# Questions for a Three-Helix Target: Building a Binder Mutation by Mutation

A tyrosine sits in the loop between the first two helices of this target, offering a broad aromatic ring with a hydroxyl group, and lysines crowd around it. The target is a coiled-coil domain-containing protein from Bacteria. Its chain folds into three helices, and the binder, a small protein of 81 residues, lies against all three.

Target sequence: MDSKEAYKQKLNAQIKEWNAQINLLNAKIENKGADMKLKYSKELDALKEKQDDVLQKIKELDESTTENWEKIKVTADQMLSDLKTGLNNAISRLK

Starting design: NNEEDEGEKLFEALLKLVLAGVKFLNKIIEDLEESGDDSEETIELIKALKEFPFPIIEELIENPPESEEGKAIFDEIIELQ

This is the structural model for those sequences.
Amino acid sequence: MDSKEAYKQKLNAQIKEWNAQINLLNAKIENKGADMKLKYSKELDALKEKQDDVLQKIKELDESTTENWEKIKVTADQMLSDLKTGLNNAISRLK
Amino acid sequence: NNEEDEGEKLFEALLKLVLAGVKFLNKIIEDLEESGDDSEETIELIKALKEFPFPIIEELIENPPESEEGKAIFDEIIELQ
């Protein structure tokens, strides 16, 4: 598997993991007595739409230059790491 | 379509995902604050949710979007803070 294809699979997995963490946060907030399922359905749908947009752009990324690809890779890695860490921190506050 | 343009389009999509995430978390924060639950657990959760975008914003200051659309999205993320 070439490095670009391996990276695209890594990004895809990280997006799916972040989505699972969003769903976990939603479930934990619901346990605090809020009706989260109906109340936040529009926001969760918007998140799903943006996740799908990212996944589509990853599929289309074959034409990026090597220089631009490496810059995008570093920035995307850091952003996804920050998303995961921040959400894990928030989830860890809930018992 | 040039190769730089496609990489920037991925970056813009990631920024839109971050923006949607911030909006979702802000909605949760509002509801928790309105709930009247002042337990230590809830106070710490609200704090963690409010701080969620700070590391991302710091990275974007260091590596800002280059497109006009990307800059507009970043500005909107900042405005929500």

That tyrosine is Y40. In the starting design, the binder's F24, K27, I28 and D31 all reach it from one long helix, helix 1. Further back along that helix, L10, L14 and L17 meet the target's second and third helices, while helix 2 of the binder covers the end of the third. Structures and binding changes alike come from a prediction model's own judgement of each interface; nothing here is measured.

Each design below changes the working design, meaning the best one so far. Try to answer each question before reading on.

## E4→D + P55→G

Q: E4 lies in the loop before helix 1 and has no steady target contact. P55, in helix 2, rests against the target's D82. What happens when E4 becomes the shorter aspartate and P55 becomes glycine, which has no side chain?

A: The design is predicted to bind worse, so the starting design remains the working design. D4 gains a hydrogen bond to the target's N68, but G55 keeps only a trace of contact with D82, and L10 loses I72. One likely reason is that glycine gives up surface and loosens the helix, though the two mutations are not tested apart.

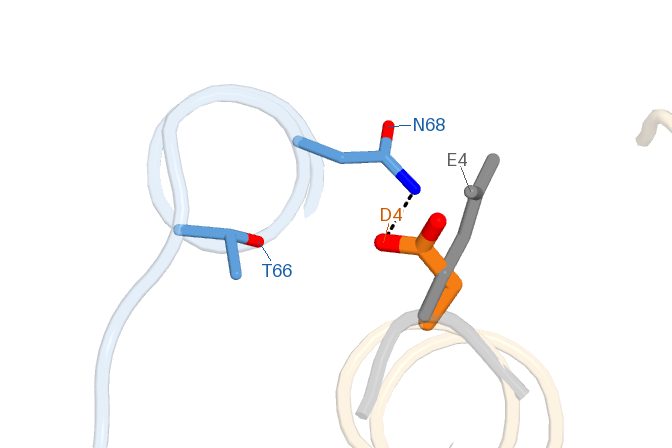
Close-up of E4→D near the target's T66 and N68, with the old side chain gray, the new one orange and the target's residues blue. Throughout, dashed lines are the polar contacts of just the one model drawn; the text counts only contacts that most of the models share.

## L14→A + L32→E

Q: L14, in the middle of helix 1, nestles among V54, A76 and M79 of the target. L32, near the end of the same helix, has no steady contact. What if L14 shrinks to alanine and L32 becomes a charged glutamate?

A: Predicted affinity falls a long way, and the working design is unchanged. A14 holds on to M79 alone, and E32 still touches nothing steadily. The loss of greasy surface at position 14 is the likelier cause, although L32→E could contribute.

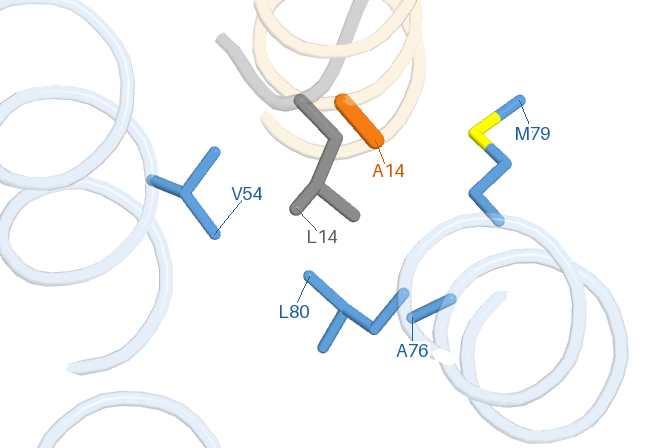
Close-up of L14→A near the target's V54, A76, M79 and L80.

## L14→R + E66→D

Q: The same L14, touching V54, A76 and M79, now becomes arginine, which is long and positively charged. E66, in the loop after helix 2, has no steady contact and becomes aspartate. Does the site accept this?

A: This is expected to be a far weaker binder, and it is not carried forward. The model cannot place it reliably, so its new contacts can't be read. A charge facing an oily patch is a plausible reason.

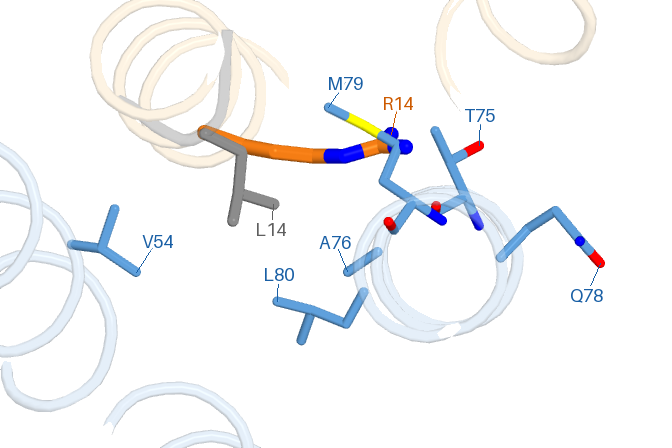
Close-up of L14→R laid onto the earlier design's pose, near the target's V54, T75, A76, Q78, M79 and L80.

## A13→R + F52→K

Q: A13 sits beside L14 and touches the target's V54. F52, in helix 2, lies against L83 and G86. What if both become long, positively charged residues?

A: The pair is predicted to be very harmful, and the working design stands. Again no dependable placement emerges. Two small or greasy contacts are replaced by charge at once, which probably hurts, but the design cannot say which mutation matters more.

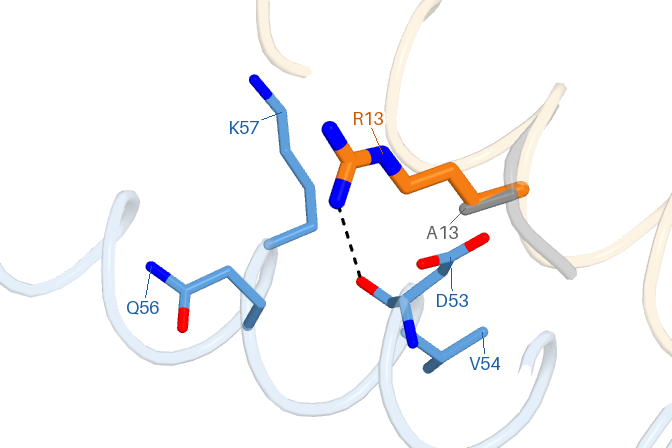
Close-up of A13→R near the target's D53, V54, Q56 and K57.

## L15→I + L17→H

Q: L15 grazes the target's M79. L17, two residues on, touches W18, K50, Q51 and V54. L15 becomes isoleucine, a near twin, and L17 becomes histidine, which is polar and aromatic. How does the design fare?

A: Much worse, by prediction, so neither mutation is kept. H17 retains all four of its neighbors and even adds a hydrogen bond to the target's N19, while I15 loses its slight touch on M79 and L10 loses I72. The contacts at position 17 do not explain so large a drop; the cost of burying a polar ring may be part of it.

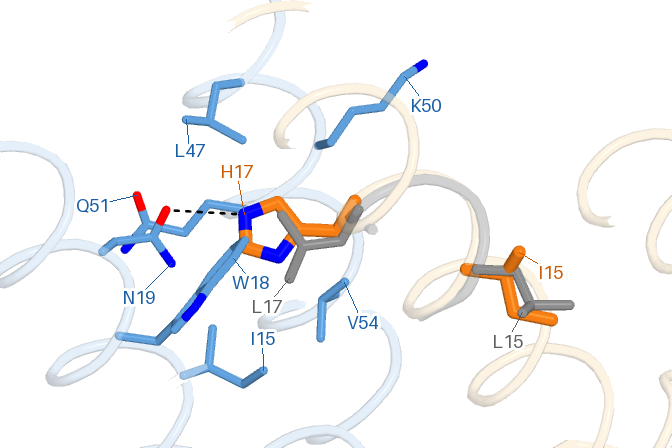
Close-up of L17→H and L15→I near the target's I15, W18, N19, L47, K50, Q51 and V54.

## D31→K + E59→W

Q: D31, late in helix 1, forms a salt bridge with the target's K39 and a hydrogen bond to Y40. E59, in helix 2, lightly touches Q78. What follows if D31 becomes lysine and E59 becomes bulky tryptophan?

A: Predicted affinity drops sharply, and the working design does not change. The model has no trustworthy pose to offer. Reversing the charge at 31 sets lysine against lysine, a likely source of trouble, but the tryptophan may share the blame.

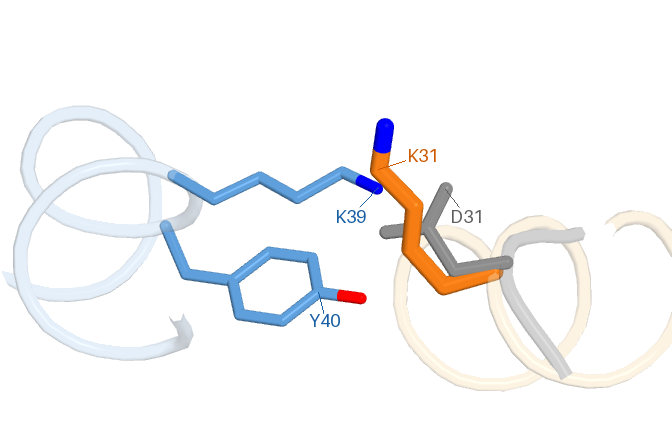
Close-up of D31→K laid onto the earlier design's pose, near the target's K39 and Y40.

## N1→S + K9→R

Q: N1, at the very start of the chain, touches nothing steadily. K9, early in helix 1, lies along the target's K57. What if N1 becomes serine and K9 becomes arginine, keeping its positive charge?

A: The design is predicted to bind better, and both mutations enter the working design. R9 still lies along K57, and S1 still has no steady contact. The listed contacts do not account for the gain: L10 loses I72, and the binder's E6 now sits close to D62, a residue of the same charge.

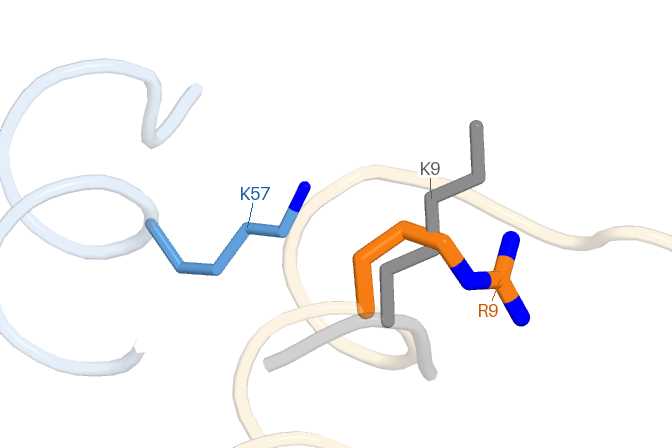
Close-up of K9→R near the target's K57.

## D37→S + E44→K

Q: D37, in the loop between the binder's helices, forms a salt bridge with the target's K32. E44, in helix 2, touches R93. What if D37 becomes neutral serine and E44 becomes positive lysine?

A: A much weaker binder is expected, and the working design is kept. S37 loses K32 altogether, while K44 still touches R93, now with like charge against like. This end of the target is rich in positive charge, so removing acids probably costs binding, whichever mutation weighs more.

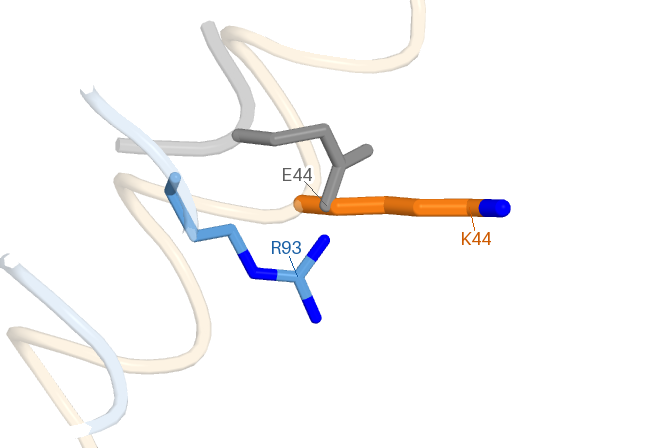
Close-up of E44→K near the target's R93.

## A20→M + K27→N

Q: A20, midway along helix 1, touches the target's L47. K27, two turns on, reaches Y40 and E43. What if A20 grows into methionine and K27 shortens to asparagine?

A: The combination is predicted to be strongly harmful, and it is dropped. M20 actually gains contacts, reaching A46, L47 and K50, and N27 keeps Y40 and a hydrogen bond to E43. More contact does not mean better predicted binding here. Perhaps the larger side chain crowds a close approach, or the lost positive charge near E43 matters.

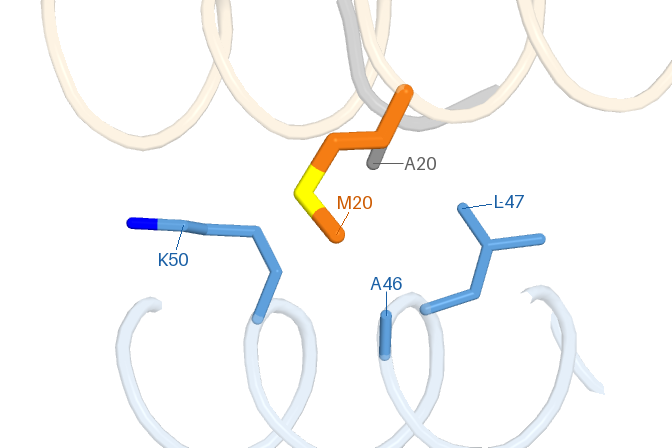
Close-up of A20→M near the target's A46, L47 and K50.

## E6→D + V18→L

Q: E6, at the start of helix 1, touches L61 and hydrogen-bonds to the backbone of D62, yet its negative charge lies close to D62's own. V18 touches L83. What if E6 becomes aspartate, one carbon shorter, and V18 becomes leucine, one carbon longer?

A: It is predicted to bind worse, and the working design stays put. D6 keeps both the hydrogen bond and the awkward like charge but loses L61, while L18 only skims M79 and L83. A shorter acid probably gives up contact without easing the repulsion, though V18→L may also count.

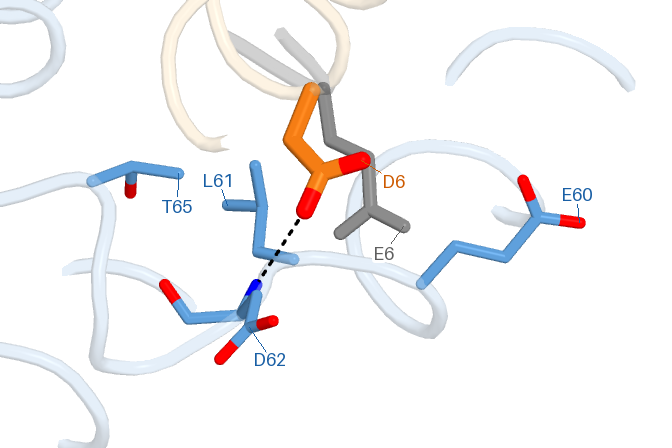
Close-up of E6→D near the target's E60, L61, D62 and T65.

## E6→S + F52→T

Q: E6 again, with its contact to L61, its hydrogen bond and its like charge near D62, now becomes serine, small and neutral. F52, which touches W18, L83, G86 and L87, becomes threonine. What does the model make of it?

A: Predicted affinity rises, and both mutations are carried forward. S6 keeps L61 and the hydrogen bond to D62's backbone, without the repelling charge, which may well help. T52 retains only slight contact with D82 and G86, so the ring at 52 does not seem essential, but the gain can't be divided between the two.

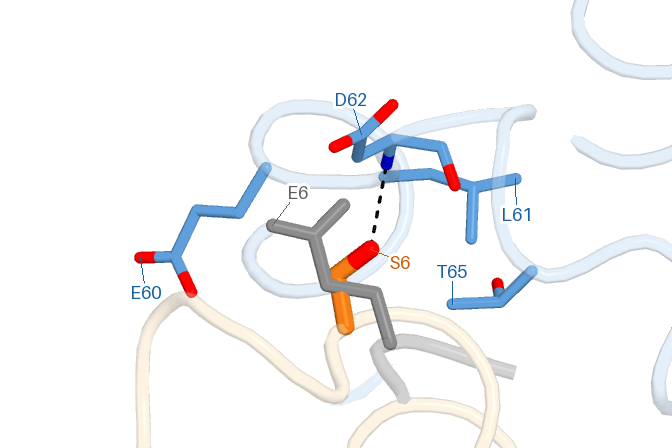
Close-up of E6→S near the target's E60, L61, D62 and T65.

## F24→M + E66→H

Q: F24 reaches Y40, E43, L44, L47 and L87 of the target. E66 lightly touches K71. What if F24 becomes methionine, greasy but flexible and not aromatic, and E66 becomes histidine?

A: This design is expected to be a far weaker binder, and the working design remains. M24 keeps every neighbor but L87, and H66 still just grazes K71. Losing the flat, rigid ring beside Y40 is a reasonable suspect, though the drop belongs to the pair.

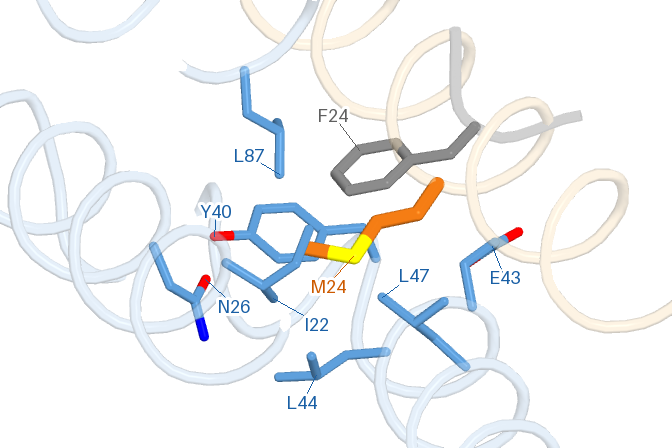
Close-up of F24→M near the target's I22, N26, Y40, E43, L44, L47 and L87.

## A13→D + I28→M

Q: A13 now touches D53, V54 and K57. I28 touches Y40, A90 and L94. What if A13 becomes aspartate and I28 becomes methionine?

A: Predicted binding is much worse, and neither mutation is adopted. No reliable pose is available to show why. An acid at 13 would come near the target's D53, so repulsion is one possibility, but I28→M is not ruled out.

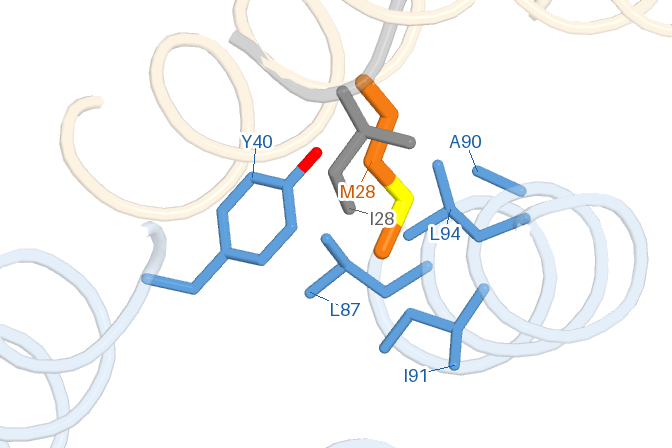
Close-up of I28→M laid onto the earlier design's pose, near the target's Y40, L87, A90, I91 and L94.

## A13→I + V18→H

Q: A13, with the same three neighbors, becomes isoleucine, greasy but much larger. V18, touching M79 and L83, becomes histidine. Does uncharged bulk fare well at 13?

A: The pair is predicted to be harmful, and the working design is retained. I13 touches the same D53, V54 and K57, so its extra size buys no new partner, and H18 loses L83. A polar ring probably suits that greasy spot poorly. Elsewhere, S6 loses its hydrogen bond and D31 its salt bridge with K39.

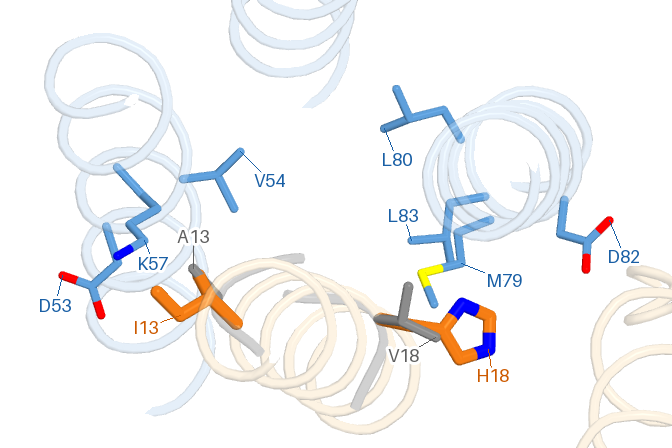
Close-up of A13→I and V18→H near the target's D53, V54, K57, M79, L80, D82 and L83.

## L17→A + E59→H

Q: L17 now touches L47, K50, V54 and L80. E59 touches Q78. What if L17 is cut down to alanine and E59 becomes histidine?

A: The design is predicted to bind better, and both mutations join the working design. A17 touches W18 and K50, and H59 keeps Q78 while gaining a hydrogen bond to the target's D82. Replacing an acid near D82 probably helps. Why losing leucine's bulk is tolerated is not clear from the contacts, and the two effects are not separated.

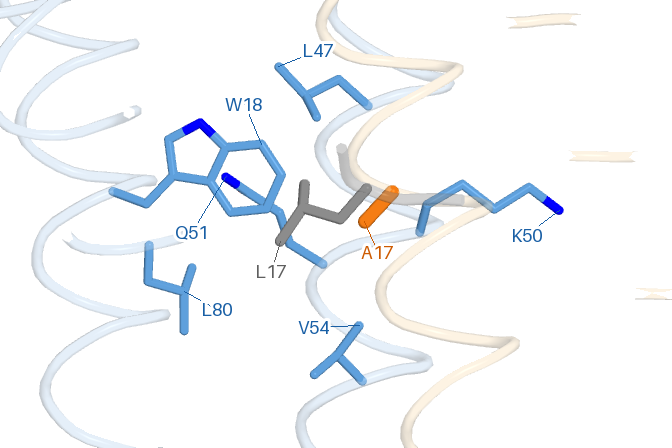
Close-up of L17→A near the target's W18, L47, K50, Q51, V54 and L80.

## V18→I + D31→S

Q: V18 lightly touches W18, M79 and L83 of the target. D31 touches L38 and K39 and hydrogen-bonds to K39's backbone. What if V18 becomes isoleucine and D31 becomes neutral serine?

A: Predicted affinity hardly moves, and the working design is left as it was. I18 settles against W18, and S31 keeps K39 but loses L38 and the hydrogen bond. Serine at least brings no positive charge toward K39, which may be why the pair is harmless.

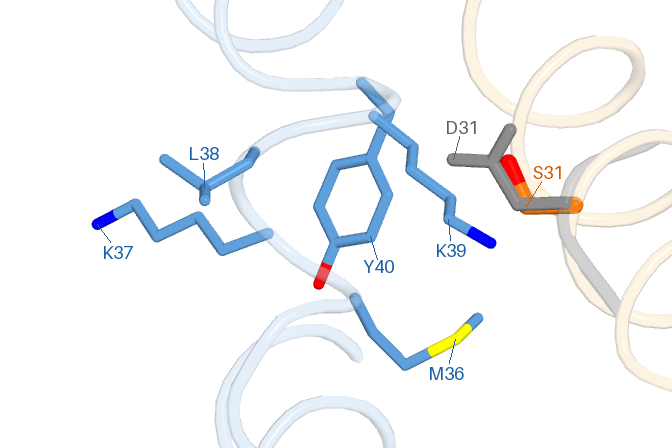
Close-up of D31→S near the target's M36, K37, L38, K39 and Y40.

## S6→A + I28→V

Q: S6 touches L61 and hydrogen-bonds to D62 and T65. I28 touches I29 and Y40. What if S6 becomes alanine, which cannot form those side-chain bonds, and I28 becomes the slightly smaller valine?

A: The two are predicted to be harmless together, with no real change, and the working design is not replaced. A6 keeps L61, and V28 keeps Y40 but loses I29. The serine's hydrogen bonds seem to add little, perhaps because what matters at 6 is avoiding negative charge.

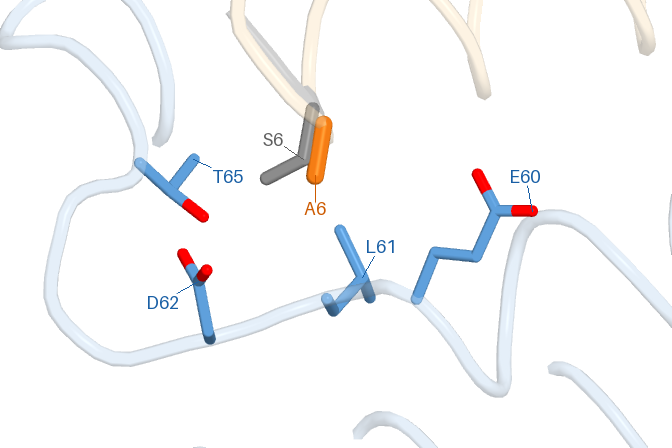
Close-up of S6→A near the target's E60, L61, D62 and T65.

## E41→F + I56→Q

Q: E41, early in helix 2, forms a salt bridge with K32, touches L94 and hydrogen-bonds to K95's backbone. I56 lies against M79 and L83. What if E41 becomes phenylalanine and I56 becomes polar glutamine?

A: A weaker binder is expected, and the working design holds. F41 touches I29, K32 and L94 but has no charge to pair with K32, and Q56 swaps its greasy neighbors for D82. Both changes put the wrong character in place, which probably explains the loss, though not each one's share.

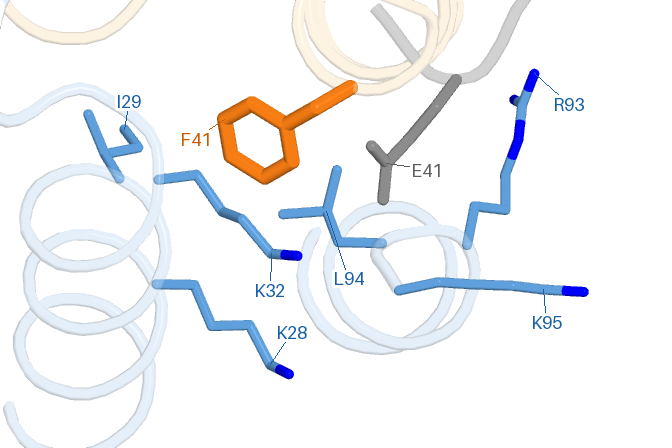
Close-up of E41→F near the target's K28, I29, K32, R93, L94 and K95.

## The design that comes through

The best design is the one carrying N1→S, E6→S, K9→R, L17→A, F52→T and E59→H. It is predicted to bind far better than the starting design, with a confidently modelled interface.

Final design: SNEEDSGERLFEALLKAVLAGVKFLNKIIEDLEESGDDSEETIELIKALKETPFPIIEHLIENPPESEEGKAIFDEIIELQ

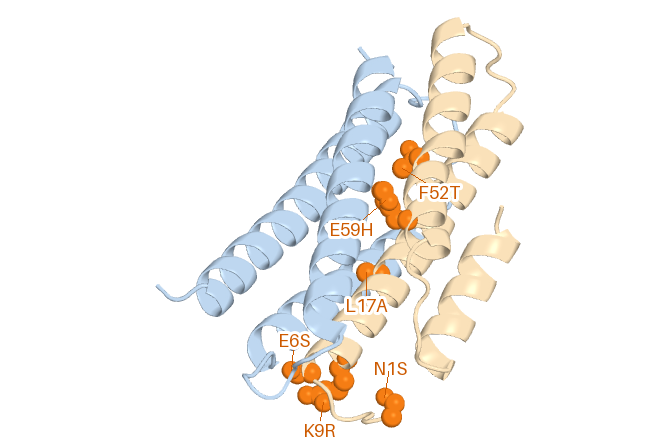
The whole final complex, with the target pale blue, the binder pale orange and the side chains that differ from the start shown as orange spheres.

## What this target wants from a binder

The predictions favor a long first helix with a greasy face. Position 14 wants leucine against V54, A76 and M79: both alanine and arginine there come with large predicted losses. Position 24 appears to want phenylalanine beside Y40 and L47. Position 13 is best left as alanine, since arginine, aspartate and isoleucine all appear in designs predicted to be weaker. Alanine also serves at 17, where histidine appears in a design that fares badly, and probably at 20.

Charge should answer charge. Around K32, K39 and R93, the predictions favor acids at 37, 41 and 44. At 31, lysine looks harmful, while serine appears tolerable. Near the target's own acids, the advice reverses: a small neutral residue at 6, close to D62, and histidine rather than glutamate at 59, close to D82.

In helix 2, isoleucine at 56 suits M79 and L83, and threonine at 52 is good enough, whereas lysine there is risky. What to avoid is charge pushed into the greasy face, extra bulk where the helices run close, and the belief that more contacts must mean a better predicted binder. All of these mutations are tested in pairs, so each lesson is a lean, not a proof.